# Minibinder mutations against a Mycobacteriaceae transcriptional regulator

The target was a transcriptional regulator from Mycobacteriaceae.

Target sequence: MTDSVGESIAGLRLGAGFRIPLVAPFGREFIAGAGEPVKKEWLSGLGAPSPRLRRRLAAVLDEVGRRGYAIDRMSREYVRVYSALQALAADGEPDEITARLATAFADLTEVDYLPDELGDTERHPIASVSAPVRDADGTVTMSVGVAPFAALTAAEVADLGVAVRETAARIQSQWTARGEHEESS

Starting binder sequence: SSGNEELARKVLKEAARVDKERNGDILRPDDDPDDPVFVVALFLERDKSGRKVLEVFTYEIDFDA

This is the structural model for those sequences.
């Protein structure tokens, strides 16, 4: 891993914002607790996904909702897709090509981890773990994550998920009250 | 959107506080303490066409610097 600020590391640009589309499989922590119309919109970017992919995404959203955080697997596909998204979004707005990259990513990788996939005896390649932050209306408007880009045991993943979820809850408490005041100004 | 970078830096501070309260071991889960660990903050936004997007900010955590 490089230690340079402002360069991509494992598909993430340091210190600068970029934009990705909120379509499957991205942003699961924003979608898991949402109503059916929001979930349908999120899935619409996939076109006509196979029945197997549809079932997996539904199961993943249920698990993310239950456990309170989303897990991104570390893989060559992850790095290539996020690097491409960063390059294409350098002009500020995602477009049709970035949505097609999201669809291709969902077809080429196993999305997230279901409980039976986190075996106790092995290390699992983890890019990041992220938890939702809700505004005063209950809408997920932000998430906080930690990206170790490392192979972790199931226990390490769970500990990380709990810590990230706790961080998100603290931000939610502080910023919900603060966000109400800042919006009125 | 304005203010997301500033908010993302506040997210980094809060993550560091949680890590410190958990004895500094949770956010650095592997055995190599020299490997960097990053905080990622995502913000729900809309593009100029009104479609939902996520603005992504990533910062390296500075453990006990």
């Amino acid at each position: 891993m490089t230690d340079s600020v402002g360069e991509s590391i494992a598909g993430l640009r340091l210190g600068a914002g970029f934009r990705i589309p909120l379509v499957a499989p991205f942003g699961r922590e924003f979608i898991a607790g949402a109503g059916e119309p929001v979930k349908k919109e999120w899935l619409s970017g996939l076109g006509a996904p196979s029945p197997r992919l549809r079932r997996r995404l539904a199961a993943v959203l249920d698990e993310v909702g239950r456990r309170g955080y989303a897990i991104d697997r570390m893989s060559r596909e992850y790095v290539r897709v996020y690097s491409a998204l960063q390059a294409l979004a350098a002009d500020g707005e995602p477009d049709e090509i970035t949505a097609r990259l999201a669809t291709a990513f969902a077809d080429l990788t196993e999305v997230d981890y279901l409980p039976d996939e986190l075996g106790d005896t092995e290390r699992h390649p983890i890019a990041s773990v992220s938890a939702p932050v809700r505004d005063a209306d209950g809408t997920v408007t932000m998430s906080v994550g930690v990206a170790p880009f490392a192979a972790l045991t199931a226990a390490e993943v769970a500990d990380l998920g709990v810590a990230v979820r706790e961080t998100a809850a603290r931000i939610q408490s502080q910023w919900t009250a603060r966000g109400e005041h800042e919006e009125s100004s | 959107s304005s203010g997301n970078e500033e908010l993302a830096r506040k997210v980094l501070k809060e993550a560091a506080r949680v890590d410190k309260e958990r004895n500094g071991d949770i956010l650095r889960p592997d055995d190599d303490p020299d490997d960097p660990v990053f905080v990622v903050a995502l913000f729900l936004e809309r593009d100029k066409s009104g479609r939902k997007v996520l603005e992504v900010f990533t910062y390296e955590i500075d453990f006990d610097a």

All structures and binding outcomes described here were predicted by computation, and none was measured.

## Ser1Trp+Ala15Pro+Pro29Glu

Ser1Trp+Ala15Pro+Pro29Glu was predicted to be affinity-reducing relative to the template, meaning the best design so far (here, the starting binder). Binder loop residue Pro29 had rested against target Leu152 and Glu156, whereas Glu29 found no lasting partner, and neither did Trp1. Pro15 met target Thr167, but proline may have distorted the binder helix, which lost contacts with target Val144, Arg170 and Ile171.

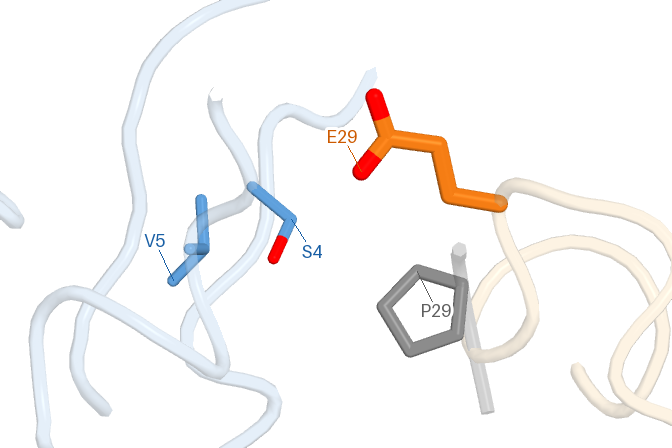
Pro29Glu near target Ser4 and Val5, with the old binder laid onto the new pose, the old side chain gray, the new one orange and target residues blue. Each close-up shows one of several predicted models, with close polar atoms joined by dashes; the discussion ignores those that don't recur across predictions.

## Glu14Gln+Glu45Asp+Thr58Glu

The Glu14Gln+Glu45Asp+Thr58Glu candidate was expected to bind more weakly than the template. In the binder helix, neutral Gln14 gave up the salt bridge to target Arg170 and only grazed Ile171. In the second strand, Glu58 lay against target Arg13, losing Thr58's contact with target Leu14 and its backbone hydrogen bond to Gly15. These losses may have outweighed a new salt bridge from binder Asp45 to target Arg19.

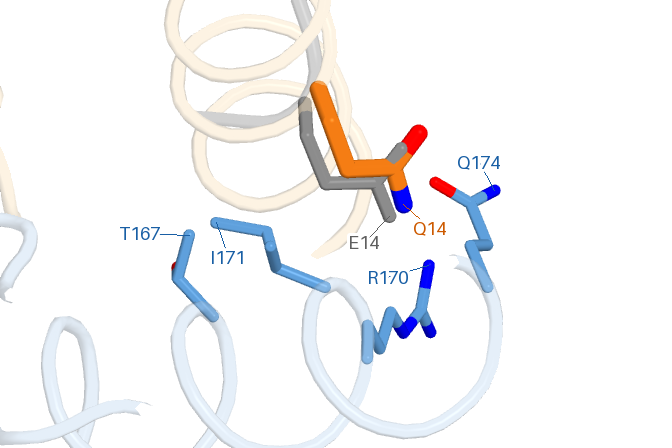
Glu14Gln with target Thr167, Arg170, Ile171 and Gln174.

## Val40Phe

Val40Phe produced looser predicted binding than the template. This first-strand position kept its backbone hydrogen bond to target Gly145, and the ring added packing against target Ser128, Ser130 and Gly145 through Ala147. Elsewhere, binder Leu27 reached target Val146, while binder Glu21 lost its salt bridge to target Arg170. The contacts did not clearly explain the decline.

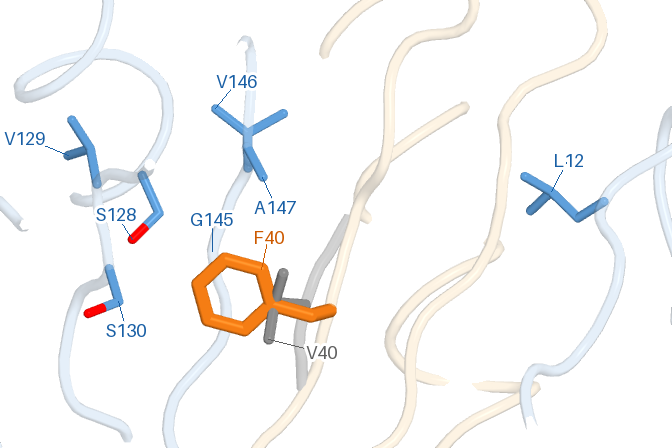
Val40Phe with target Ser128, Ser130, Gly145, Val146 and Ala147.

## Ala41Val

In this binder, Ala41Val boosted predicted binding, and the candidate became the template. Ala41, in the first strand, had only brushed target Ser143, whereas valine packed against target Met142. Binder Leu7 replaced Val11 against that methionine, and binder Val18 and Leu27 gained contacts with target Ala163 and Val146, respectively. Valine plausibly helped by adding nonpolar surface in a shape well suited to a strand.

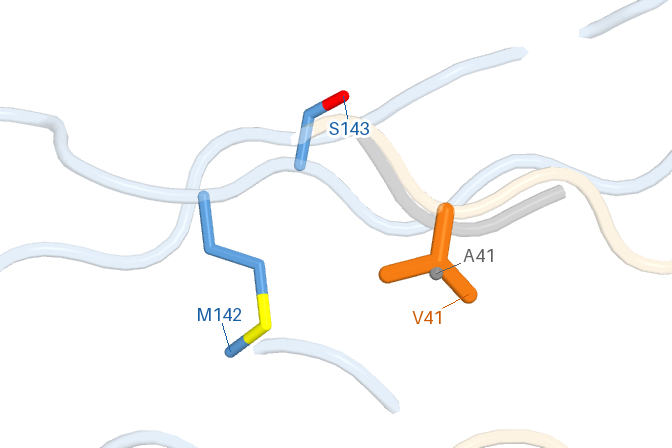
Ala41Val with target Met142 and Ser143.

## Glu21Arg+Leu44Ile+Leu54Ile

Glu21Arg+Leu44Ile+Leu54Ile was computed to be affinity-reducing. Binder Glu21 had formed a salt bridge with target Arg170, so arginine put a like charge there instead, and nearby helix packing thinned. Both strand isoleucines kept their backbone hydrogen bonds, with Ile44 adding target Leu22 and Ile54 trading target Phe30 for Phe26. Charge repulsion was a plausible cause, although Glu21Arg was not tested alone.

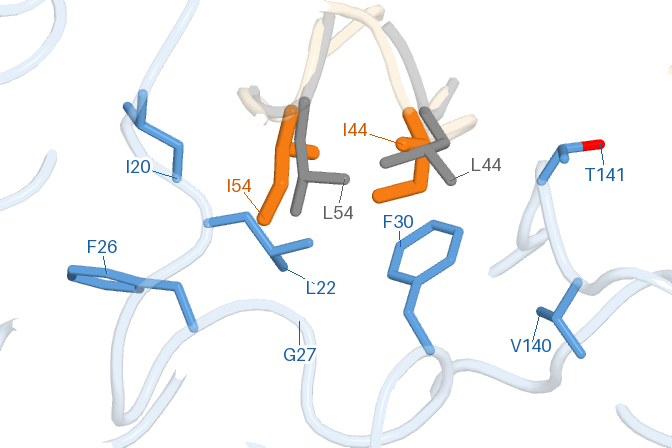
Leu54Ile and Leu44Ile with target Ile20, Leu22, Phe26, Phe30 and Thr141.

## Pro36Arg

The Pro36Arg candidate was expected to bind on par with the template and was not kept. The binder loop proline had leaned on target Ile9, while arginine only skimmed target Leu14, Ala147 and Pro148. The original contact seemed to contribute little.

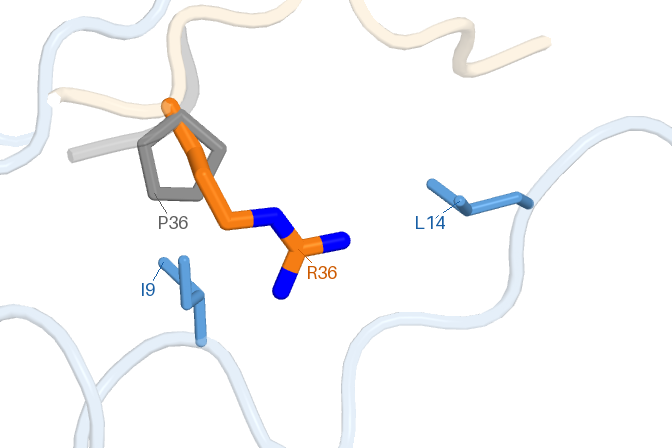
Pro36Arg with target Ile9 and Leu14.

## Val41Thr+Glu45Ser+Val56Glu

Compared with the template, Val41Thr+Glu45Ser+Val56Glu gave looser modelled binding. Binder Thr41 still touched target Met142, Glu56 still lay against target Phe18 and Ile20, and Ser45 lost only a glancing contact with target Arg19. The penalty may have come from placing a hydroxyl and a carboxylate against nonpolar side chains, though the individual effects could not be separated.

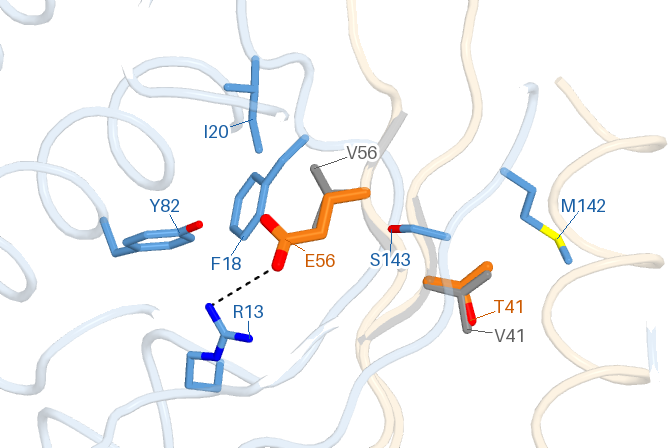
Val56Glu and Val41Thr with target Phe18, Ile20 and Met142.

## Val11Ile

Val11Ile reduced predicted binding relative to the template. Like valine, the helix isoleucine contacted target Val144 and Ile171. Further along, binder Glu14 lost target Thr167, and binder Val18 lost target Ala163 and Glu166, suggesting that the extra methyl group shifted the helix.

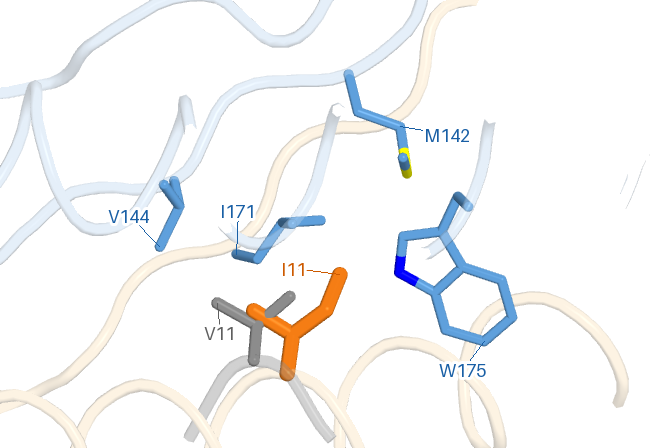
Val11Ile with target Met142, Val144, Ile171 and Trp175.

## Phe38Arg+Arg46Pro+Lys52Gln

The prediction for Phe38Arg+Arg46Pro+Lys52Gln was reduced affinity. Binder Phe38, in the first strand, had nestled among target Leu12, Leu14 and Phe149, but arginine retained only the backbone hydrogen bond to target Ala147. Binder positions 46 and 52 kept their contacts. Lost aromatic packing was a likely cause, although a proline in the strand could also have contributed.

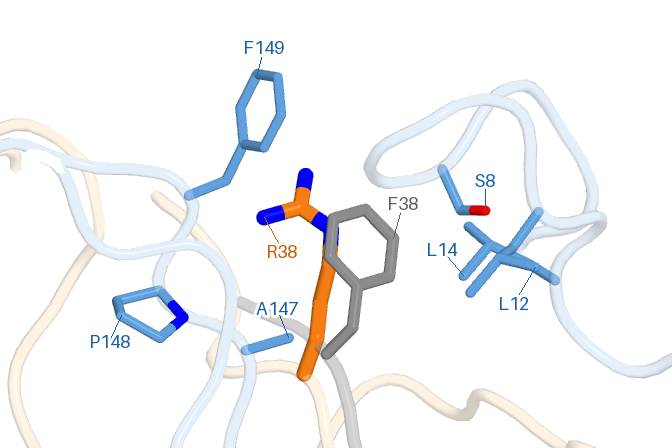
Phe38Arg with target Leu12, Leu14, Ala147 and Phe149.

## Val11Ile+Phe43Met+Phe57Tyr

The Val11Ile+Phe43Met+Phe57Tyr candidate was expected to bind far more weakly than the template. Binder Ile11 added a contact with target Met142 and Met43 preserved one, while Tyr57 lost the phenylalanine's hold on target Gly17. The helix shed packing against target Thr167, Arg170 and Ile171, and binder Arg17 came near the like-charged target Arg170. Val11Ile had been unfavorable alone, and the larger drop suggested a further cost from its companions.

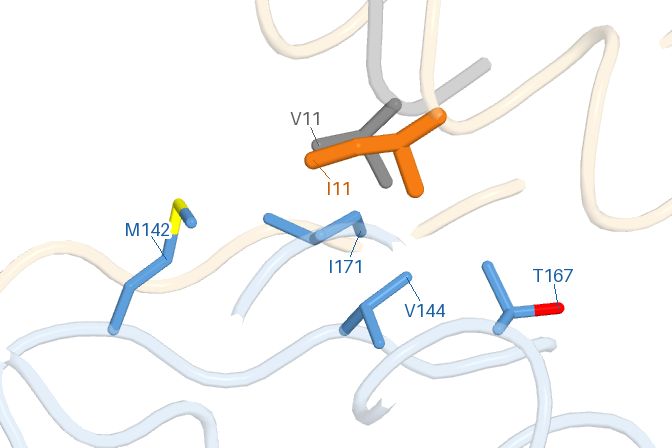
Val11Ile with target Met142, Val144, Thr167 and Ile171.

## Leu42Pro+Glu55Asp+Glu60Asp

Leu42Pro+Glu55Asp+Glu60Asp produced predicted binding equivalent to that of the template, which stayed in place. Proline often disrupts strands, yet binder Pro42 kept both the contact with target Phe30 and a backbone hydrogen bond to Ser143. Binder Asp55 still met target Arg19, and position 60 remained without a steady partner. Elsewhere, binder Lys52 gained a salt bridge to target Glu41, and binder Val41 slipped off target Met142.

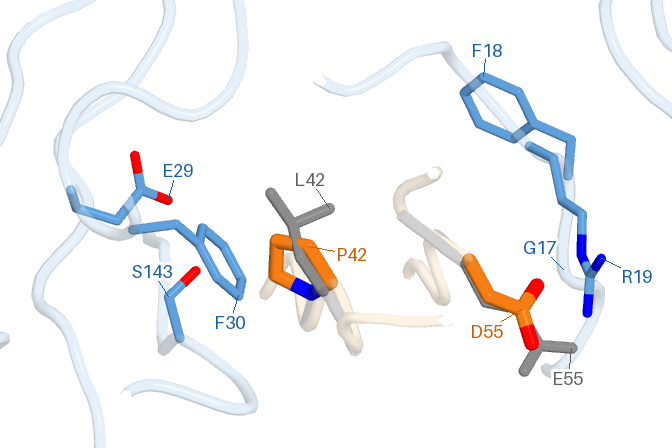
Leu42Pro and Glu55Asp with target Arg19, Phe30 and Ser143.

## Leu44Ile

On its own, Leu44Ile did not appreciably alter predicted binding and was not carried forward. The first-strand side chain stayed on target Phe30 and exchanged packing on Thr141 for Leu22, with its backbone hydrogen bond intact. This pointed to Glu21Arg, Leu54Ile or the combination as the source of that earlier candidate's decline.

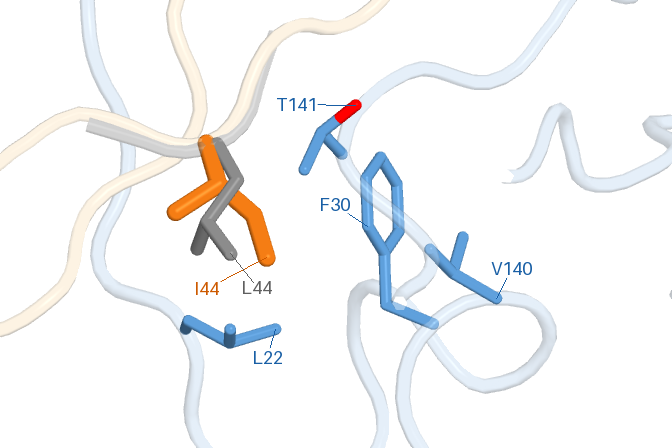
Leu44Ile with target Leu22, Phe30, Val140 and Thr141.

## Lys52Glu

Lys52Glu was predicted to be affinity-neutral, leaving the template unchanged. Either residue at this second-strand position packed against target Leu22 and hydrogen-bonded to its backbone. Neither interaction requires a particular charge, which probably explained the tolerance.

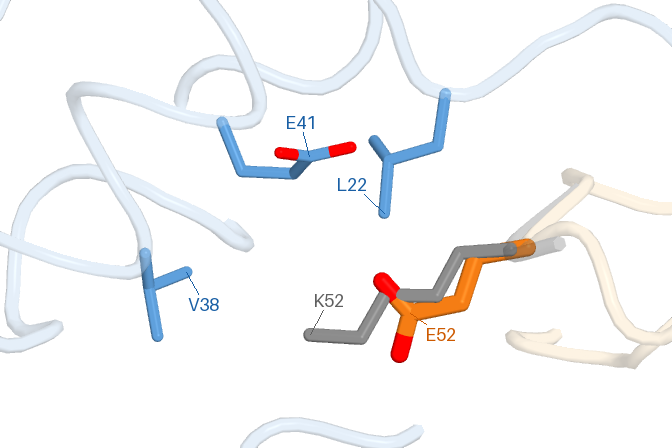
Lys52Glu with target Leu22, Val38 and Glu41.

## Glu14Phe+Asp19Met+Asp35His

The Glu14Phe+Asp19Met+Asp35His candidate was expected to bind more strongly than the template and replaced it. Neither binder aspartate had made a lasting target contact. Met19 now reached from the helix into a nonpolar patch of target Val146, Ala163 and Val164. Loop residue His35 hydrogen-bonded to the backbone of target Pro148 and Phe149 and rested against the latter.

Binder Phe14 gave up the salt bridge to target Arg170 but kept its packing and extended it to target Trp175. Binder Asn23 and Leu27 also settled against target Leu160. Engaging previously idle positions plausibly helped, though this candidate isolated no single mutation.

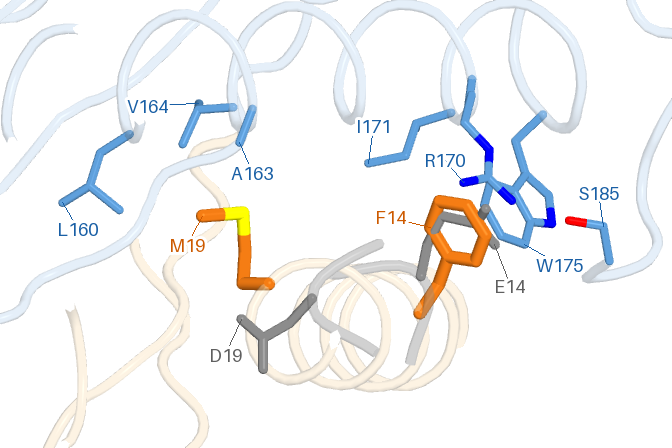
Glu14Phe and Asp19Met with target Ala163, Val164, Arg170, Ile171 and Trp175.

## Val40Phe with Phe14, Met19, His35 and Val41

Against the updated template, Val40Phe gave equivalent modelled binding and was not adopted. The ring again covered target Ser128, Ser130 and Gly145 through Ala147, and the backbone hydrogen bond held. This time nothing was lost elsewhere, which may explain why the earlier penalty disappeared. The added packing brought no predicted gain in either setting.

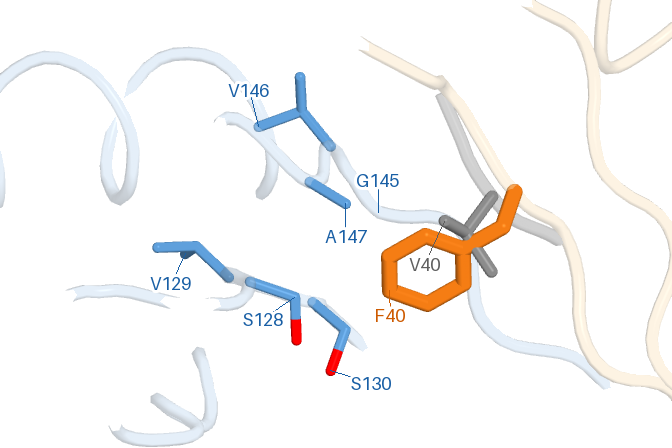
Val40Phe with target Ser128 through Ser130 and Gly145 through Ala147.

## Phe14Glu

The reversion Phe14Glu left predicted binding about the same, so the template kept Phe14. Glutamate restored the salt bridge to target Arg170 but lost the ring's packing against target Thr167, Arg170, Ile171 and Trp175, apparently an even trade. The earlier gain therefore probably came from Asp19Met, Asp35His or both.

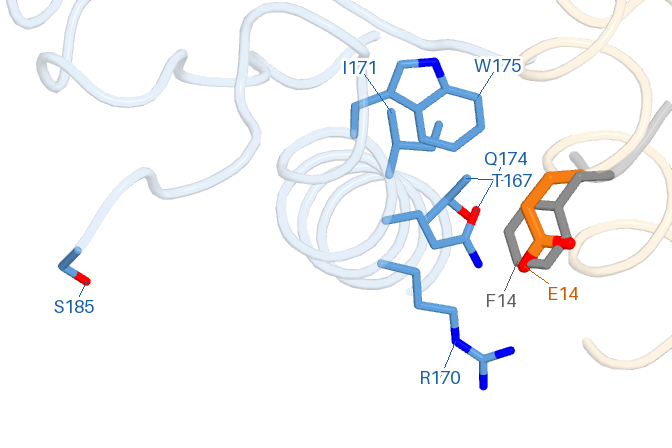
Phe14Glu with target Thr167, Arg170, Ile171 and Trp175.

## Val41Leu

Val41Leu was computed to be affinity-neutral and was not retained. Leucine kept the contact with target Met142 and also reached Val144, while binder Phe14 lost target Thr167. Valine seemed to supply enough nonpolar bulk at this strand position.

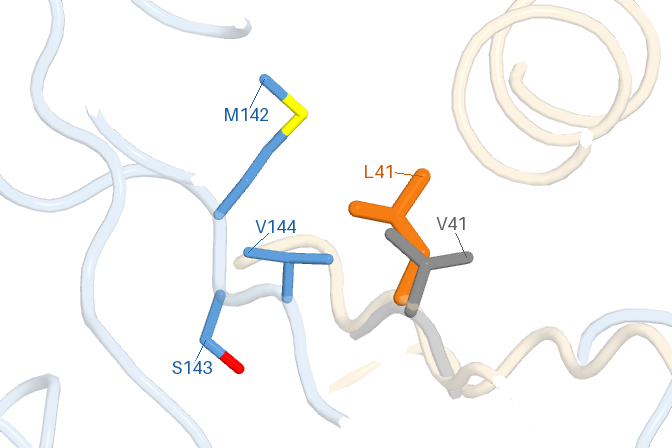
Val41Leu with target Met142, Ser143 and Val144.

## Glu14Phe+Asp19Met+Asp35His+Ala41Val

The best design overall carried Glu14Phe+Asp19Met+Asp35His+Ala41Val. It was predicted to bind far better than the starting binder, and its interface was modelled with confidence.

Final binder sequence: SSGNEELARKVLKFAARVMKERNGDILRPDDDPDHPVFVVVLFLERDKSGRKVLEVFTYEIDFDA

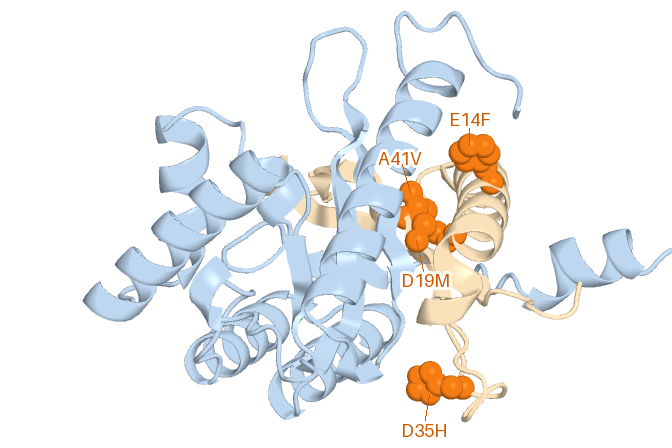
The whole final complex, with the target pale blue, the binder pale orange and side chains that differ from the start as orange spheres.

## What the predictions favored

The predictions favored a binder that paired its strands with the target's. Binder positions 38, 40, 42 and 44 made backbone hydrogen bonds to target Ala147, Gly145, Ser143 and Thr141, and binder positions 52, 54 and 56 did so to target Leu22, Ile20 and Phe18. Nonpolar side chains suited much of this surface: Phe38 against target Phe149, valine or leucine at 41 against target Met142, leucine or isoleucine at 44 against target Phe30, and Val56 against target Phe18 and Ile20. Valine sufficed at 40, and 52 accepted either charge.

On the binder helix, they favored valine at 11 and either phenylalanine or glutamate at 14, near target Arg170 and Ile171. Met19, on the nonpolar patch around target Val164, and loop residue His35, bonding to the target backbone at Pro148 and Phe149, were supported only as a pair.

The predictions argued against isoleucine at binder position 11 and offered no reward for phenylalanine at 40. Less certainly, because these mutations came in combinations, they disfavored proline within the helix, a positive charge facing target Arg170, and polar or charged side chains at binder positions 38, 41 and 56.